The target was a plasmid stabilization system protein from Planctomycetia.

Target sequence: MPRSPRFHPLFTVDVLQSADWYESKAVGLGVGFTHEVETGIEALLSDPERRSNFHYGFRYWPIQRFPHLILYDVTPSEVLLFGVMHPSQEPSQWIARLG

Starting nanobody (VHH), numbered sequentially along the chain: EVQLVESGGGLVQPGGSLTLSCAASGSIASFDVMAWYRQAPGKKRELVAGISEGGITYYMDSVKGRFTISRDNAKNSVYLQMNSLRAEDTAVYYCAAHRLSGGRLTSYWGQGTLVTVSS

The predicted pose of the binder on its target:
Amino acid sequence: MPRSPRFHPLFTVDVLQSADWYESKAVGLGVGFTHEVETGIEALLSDPERRSNFHYGFRYWPIQRFPHLILYDVTPSEVLLFGVMHPSQEPSQWIARLG
Amino acid sequence: EVQLVESGGGLVQPGGSLTLSCAASGSIASFDVMAWYRQAPGKKRELVAGISEGGITYYMDSVKGRFTISRDNAKNSVYLQMNSLRAEDTAVYYCAAHRLSGGRLTSYWGQGTLVTVSS
Repeated sequence: MPRSPRFHPLFTVDVLQSADWYESKAVGLGVGFTHEVETGIEALLSDPERRSNFHYGFRYWPIQRFPHLILYDVTPSEVLLFGVMHPSQEPSQWIARLG
Repeated sequence: EVQLVESGGGLVQPGGSLTLSCAASGSIASFDVMAWYRQAPGKKRELVAGISEGGITYYMDSVKGRFTISRDNAKNSVYLQMNSLRAEDTAVYYCAAHRLSGGRLTSYWGQGTLVTVSS
């Protein structure tokens, strides 16, 4: 059975904050960011174990065109999508989401 | 598709309070995040507060402790309680609904309601 995706409640907030920031820099850049996050999620769900765990049990999936990383992990039945992080942010900000 | 209509904006003195309401034309239960944004004159729009389907909240730093977002799924409504208002809170406030389904983000926006904080 394919694994079910489960999104942390603040995942969408992460995307919205970054998209608004990029849109303030150039018209359409926030839309481009959102599209690349969507593409990254699709690729991640098709091969969720492609990336090894790095720190604190997170896996990191880079998105195209932008420096951001999708933070996730895998269980036998689920893909747990925790958030979207800029690499300059401390990973500890996201550890509470491991719940 | 959903239509969102904001209300409750107006003129208020610094230190005052307002409650903004957002009425949706349909069910809000399917949206991952209901949110309030604001845009001040000459500024870019910013995410003020968000509330997830399950009631988890987010607030931008400058409003934390002063604003409270809530939702009522039975009334298909979202509220923003704004206390201790400051001149810097003057903006058009927009309600938005965001759905992340199958990894795709779909968003719906209201027309906005003006909040003016002035002596």

All structures and outcomes described here were computed with a structural model and, though plausible, have not been verified by measurement.

The first round put G103A into the nanobody's CDR3, and it came out ahead in the prediction. The glycine had only grazed E38 and I41 on a target helix, whereas the alanine packed against I41 and E42. A methyl group probably filled a small gap against that helix, and it may also have stiffened the loop. This variant became the working design.

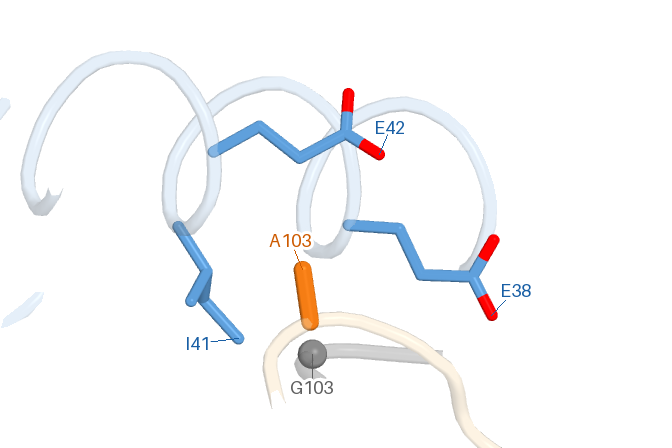
G103A beside target E38, I41 and E42, with the old side chain in gray, the new one in orange and the target's residues in blue. In every panel, a dashed line is a polar contact in that particular model; the text follows the consensus of the predictions, so the two can differ.

Round two tried D32E in CDR1 and gave a poorer predicted binder. Aspartate and glutamate both made only glancing contact with target T12, so the extra methylene kept the charge and bought nothing visible. The contacts did not explain the loss, and D32 stayed.

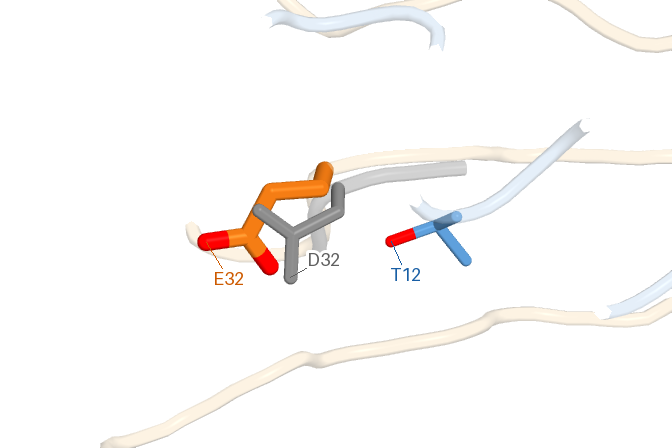
D32E next to target T12.

L105I, in CDR3, ranked worse in round three. The leucine had rested on target T34 while its backbone hydrogen-bonded to E38. The isoleucine gave up both in exchange for target V15, and the nanobody's L100 also came away from target F11. The two side chains are equal in size, but isoleucine branches closer to the backbone, which may have changed how the loop lay. Leucine was retained.

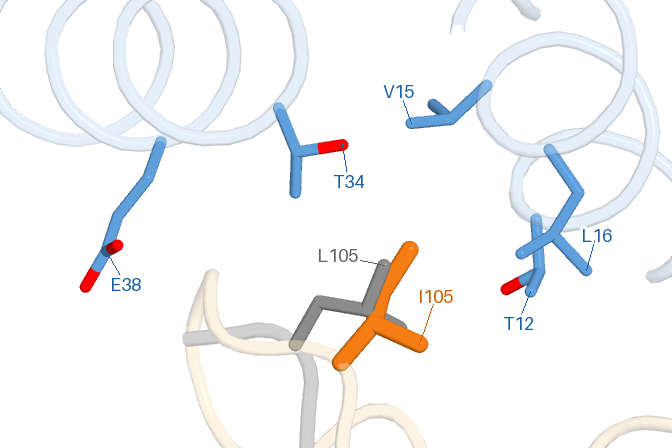
L105I among target T12, V15, L16, T34 and E38.

In round four, the CDR3 mutation L100K brought a large predicted loss. L100 had been lodged against the target's F7 and F11 rings. The lysine kept F7 alone, the nanobody shifted on the target, and its A103 lost contact with target E42. An aromatic patch offers a leucine a good place to escape water, and it probably could not repay the cost of burying a charge. The mutation was dropped.

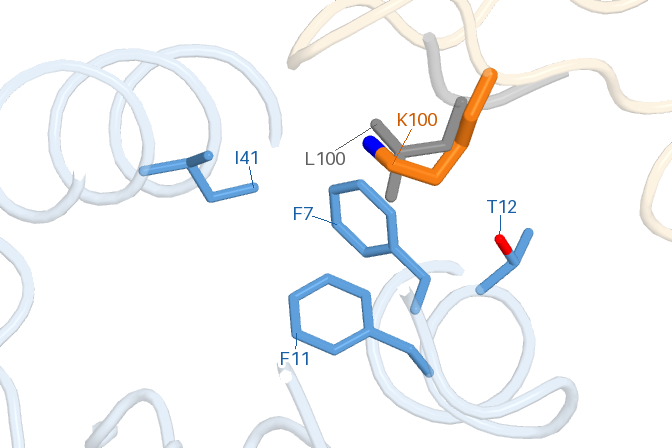
L100K with target F7, F11, T12 and I41.

Round five made A103S, which ranked about level with the working design. The serine sat against target I41 and E42 just as the alanine had. The site apparently tolerated a hydroxyl without rewarding it, suggesting that small size mattered more than strict hydrophobicity. The working design kept its alanine.

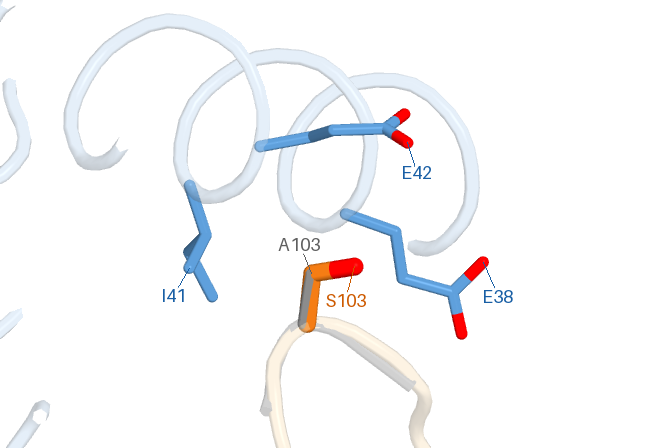
A103S against target E38, I41 and E42.

With D32N, in round six, the prediction was essentially unchanged. Asparagine has nearly the shape of aspartate without the charge, and it brushed target T12 just as lightly. Taken with the glutamate result, this hinted that length counted for more than charge here. D32 was left in place.

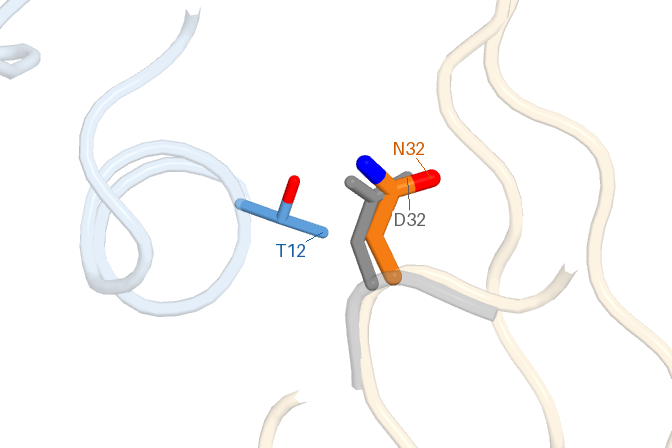
D32N near target T12.

Round seven introduced H98L into CDR3, and the variant fell far behind in the prediction. The histidine had leaned on L16, a helical residue of the target. With leucine in its place, the nanobody could not be docked reliably, so there were no new contacts to interpret. Pairing one leucine with another looks reasonable, but the flat imidazole ring or its polar nitrogens may have been needed to fit the surface or support the loop. H98 stayed.

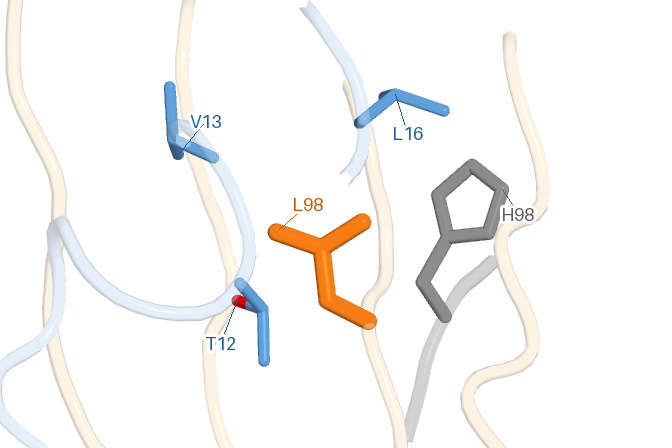
H98L with target T12, V13 and L16.

A103L followed in round eight and ranked far worse. Where the alanine had fitted against target I41 and E42, the leucine variant had no trustworthy placement on the target. Since alanine and serine had both been accommodated, the likeliest reading was that leucine was too bulky for the space. It was not carried forward.

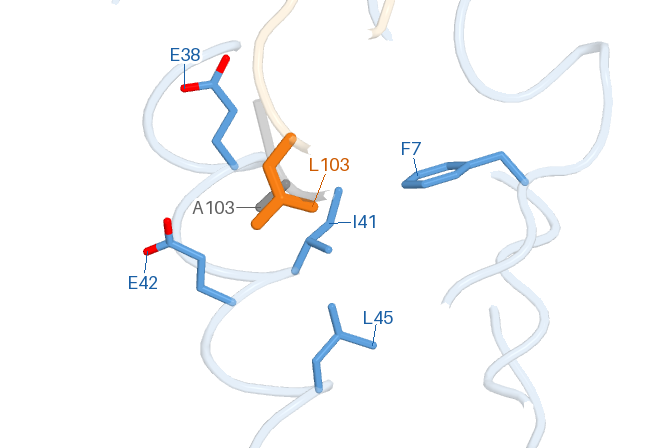
A103L amid target F7, E38, I41, E42 and L45.

Round nine tested L105P, a far poorer predicted binder. The leucine had supplied both packing on target T34 and a backbone hydrogen bond to E38, and the proline variant yielded no dependable complex. Proline lacks an amide hydrogen and restricts the backbone, so it could have disrupted that bond and the shape of CDR3 together. The working design was unchanged.

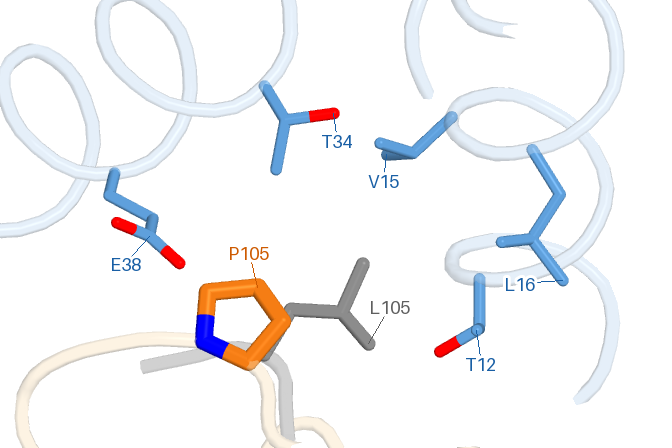
L105P, with the variant laid onto the earlier design's pose, near target T12, V15, L16, T34 and E38.

In round ten, S52L in CDR2 produced a large predicted gain. The serine had reached only P9, in a target loop, while the leucine covered P9 along with L10 and V13 on the adjoining helix. These residues form a nonpolar surface, which a larger aliphatic side chain presumably buried better than a short polar one could.

The surrounding interface adjusted as well. The nanobody's D32 now packed against target T12 and hydrogen-bonded to it, and framework K44 picked up target A26. In return, binder V33 left target V13, binder I56 left P9, and binder Y58 lost its hydrogen bond to Q17. The gain may have come from this resettling as well as from the leucine's own contacts. The working design was now G103A/S52L.

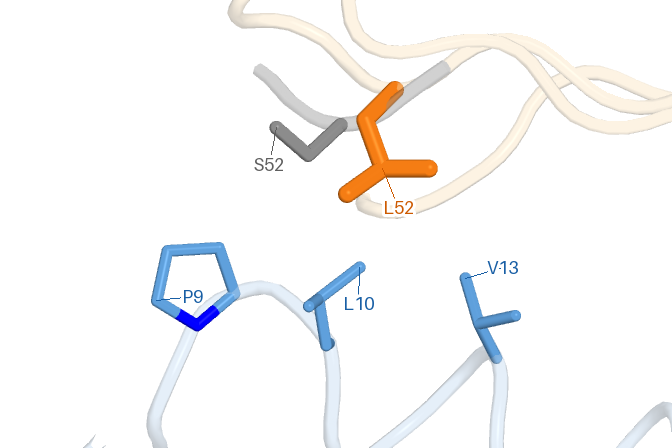
S52L facing target P9, L10 and V13.

Round eleven placed A103L on this new background, where it came out far behind in the prediction. This time the complex could be read: the leucine kept the alanine's contacts with target I41 and E42 and added F7 and E38. Elsewhere, binder Y58 regained its hydrogen bond to target Q17, but D32 lost both its bond and its packing with target T12, and K44 let go of target A26. The larger side chain seemed to lever the nanobody out of its better seating, so that more local contact came at the expense of the whole. A103 was kept.

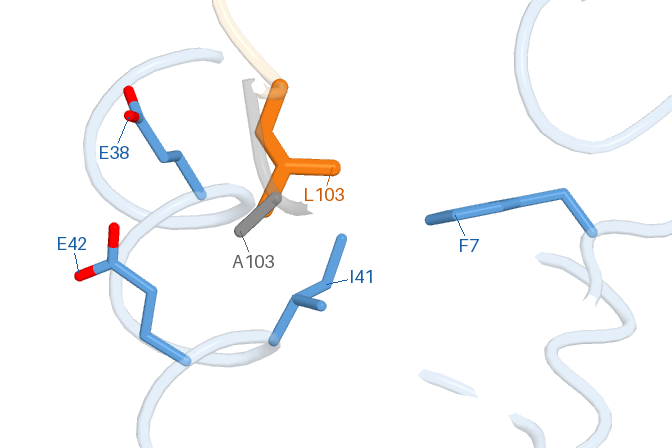
A103L with target F7, E38, I41 and E42.

D32E, in round twelve, was a large predicted loss. The aspartate by now had a hydrogen bond to target T12, and the glutamate preserved the packing but not the bond. Its longer chain probably carried the carboxylate past the right geometry. Having a bond to lose may explain why the mutation cost more than in round two, although it could not account for that earlier loss. Aspartate remained.

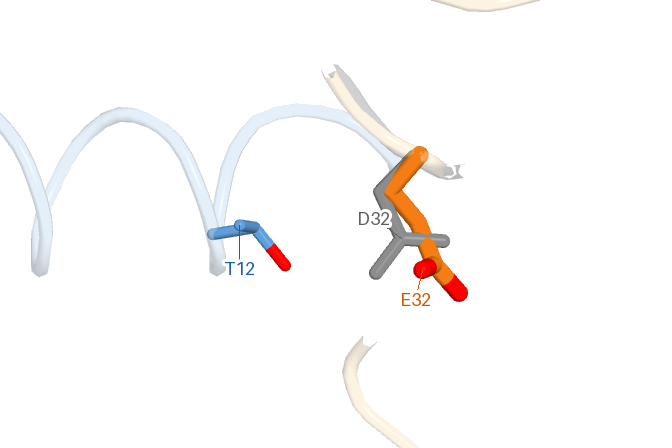
D32E alongside target T12.

Round thirteen made Y58N in CDR2, and the variant ranked worse. The tyrosine had lain against target V13, while the asparagine scarcely reached either V13 or Q17. A short amide was probably no substitute for a broad ring on this face of the helix, and the mutation was set aside.

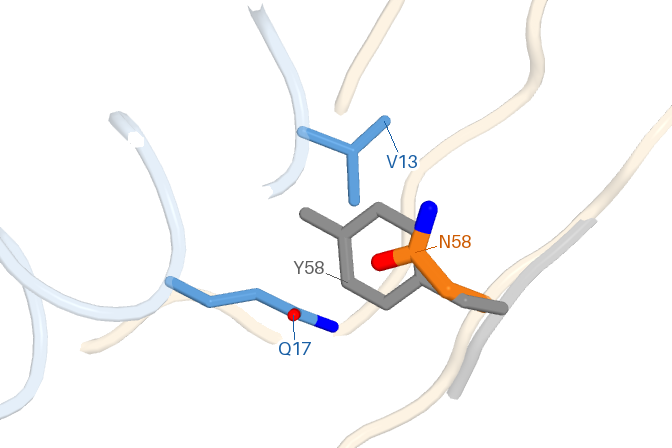
Y58N opposite target V13 and Q17.

Next, in round fourteen, L100E gave a much poorer predicted binder. The leucine's fit against target F7 and F11 gave way to a complex too uncertain to interpret. With both a positive and a negative side chain now faring badly, the trouble looked like charge of either sign on a hydrophobic patch. L100 was retained.

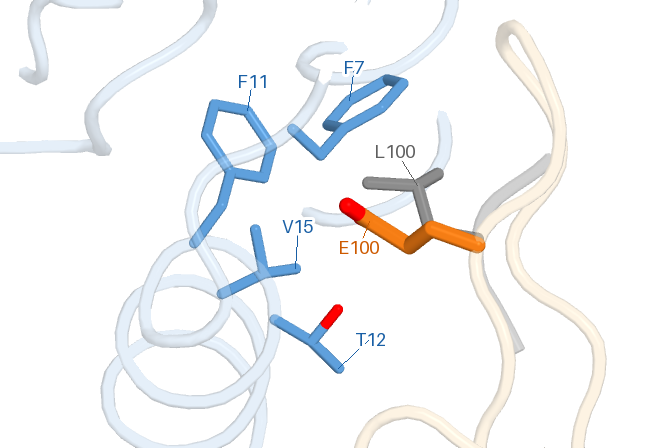
L100E with target F7, F11, T12 and V15.

Round fifteen tried A103K, which ranked far below the working design. The alanine's packing on target I41 and E42 was not replaced by any arrangement that could be trusted. Target E38 and E42 might seem to invite a lysine, but the result matched those with leucine, and lack of room probably outweighed any charge attraction. Alanine stayed.

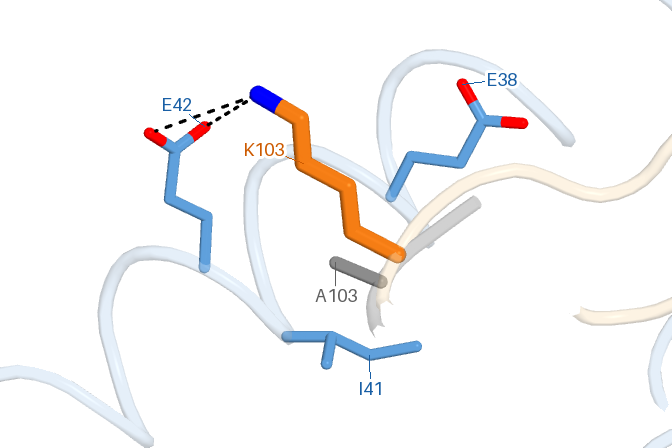
A103K near target E38, I41 and E42.

In round sixteen, L105I was made on the G103A/S52L background and came out far behind in the prediction. Unlike in round three, the isoleucine held on to the leucine's contact with target T34 and the backbone hydrogen bond to E38, while also reaching V15. The visible loss was in CDR1, where D32 no longer hydrogen-bonded to target T12. On both backgrounds, then, isoleucine touched V15 and a contact elsewhere gave way, suggesting that its shape disturbed the seating of the nanobody. Leucine was kept.

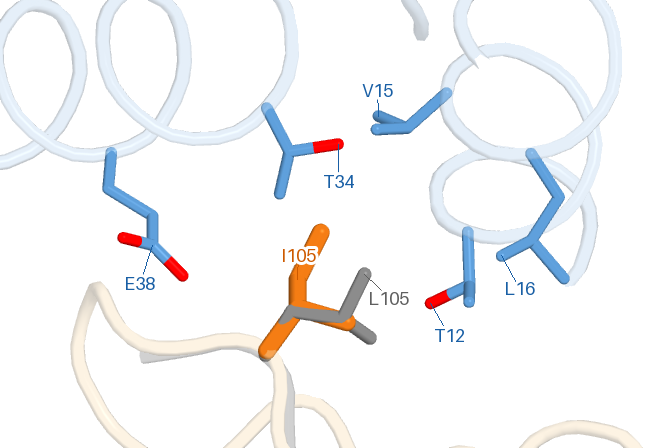
L105I surrounded by target T12, V15, L16, T34 and E38.

Round seventeen made Y58F, a predicted gain. The tyrosine had packed against target V13, and the phenylalanine engaged both V13 and Q17, although binder L52 lost its contact with target L10. The tyrosine's hydrogen bond to Q17 had already gone in round ten, so its hydroxyl may have been dispensable, and removing it perhaps let the ring settle closer to the helix. Together with the asparagine result, this pointed to the ring as the useful part. The mutation was carried forward.

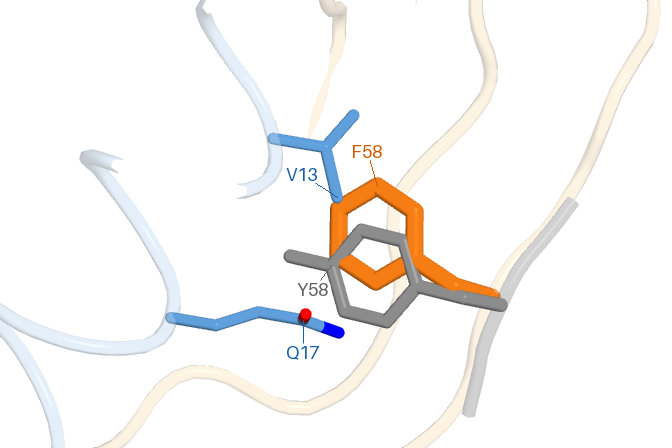
Y58F against target V13 and Q17.

The best design overall was S52L/Y58F/G103A, a far better predicted binder than the starting nanobody, with a confidently modelled interface.

Final sequence: EVQLVESGGGLVQPGGSLTLSCAASGSIASFDVMAWYRQAPGKKRELVAGILEGGITFYMDSVKGRFTISRDNAKNSVYLQMNSLRAEDTAVYYCAAHRLSGARLTSYWGQGTLVTVSS

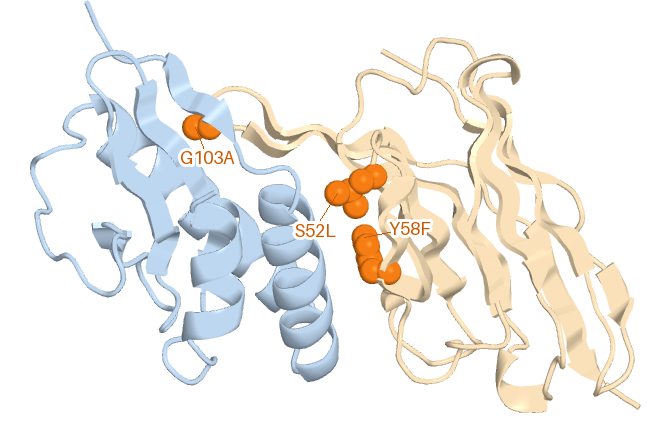
The whole final complex, with the target in pale blue, the nanobody in pale orange and the side chains of S52L/Y58F/G103A as orange spheres.

Taken together, the predictions favored a binder that covered this target's nonpolar patches with side chains of closely matched size. In CDR2, that meant leucine at 52 over target P9 and V13, and an aromatic ring at 58, preferably phenylalanine, over V13 and Q17. In CDR3, it meant histidine at 98 on target L16, leucine at 100 against F7, F11 and I41, and a small residue, alanine or serine, at 103 against I41 and E42. Leucine was preferred at 105, resting on target T34 with its backbone bonded to E38. In CDR1, the short aspartate at 32 suited target T12; asparagine matched it, but was tried only before the hydrogen bond formed.

The final model also placed binder V33 on target T12 and L16, K44 on target S24, A26 and V27, and L47 on target L16, Q17 and D20, with a backbone hydrogen bond to D20. Binder R104 formed a salt bridge with target E42. None of these positions was varied, so their preferences remained untested.

The predictions disfavored charge at binder position 100, bulk at 103, isoleucine or proline at 105, leucine at 98, a longer acid at 32 and loss of the ring at 58. They also went against side chains that added contacts of their own while loosening the rest of the interface.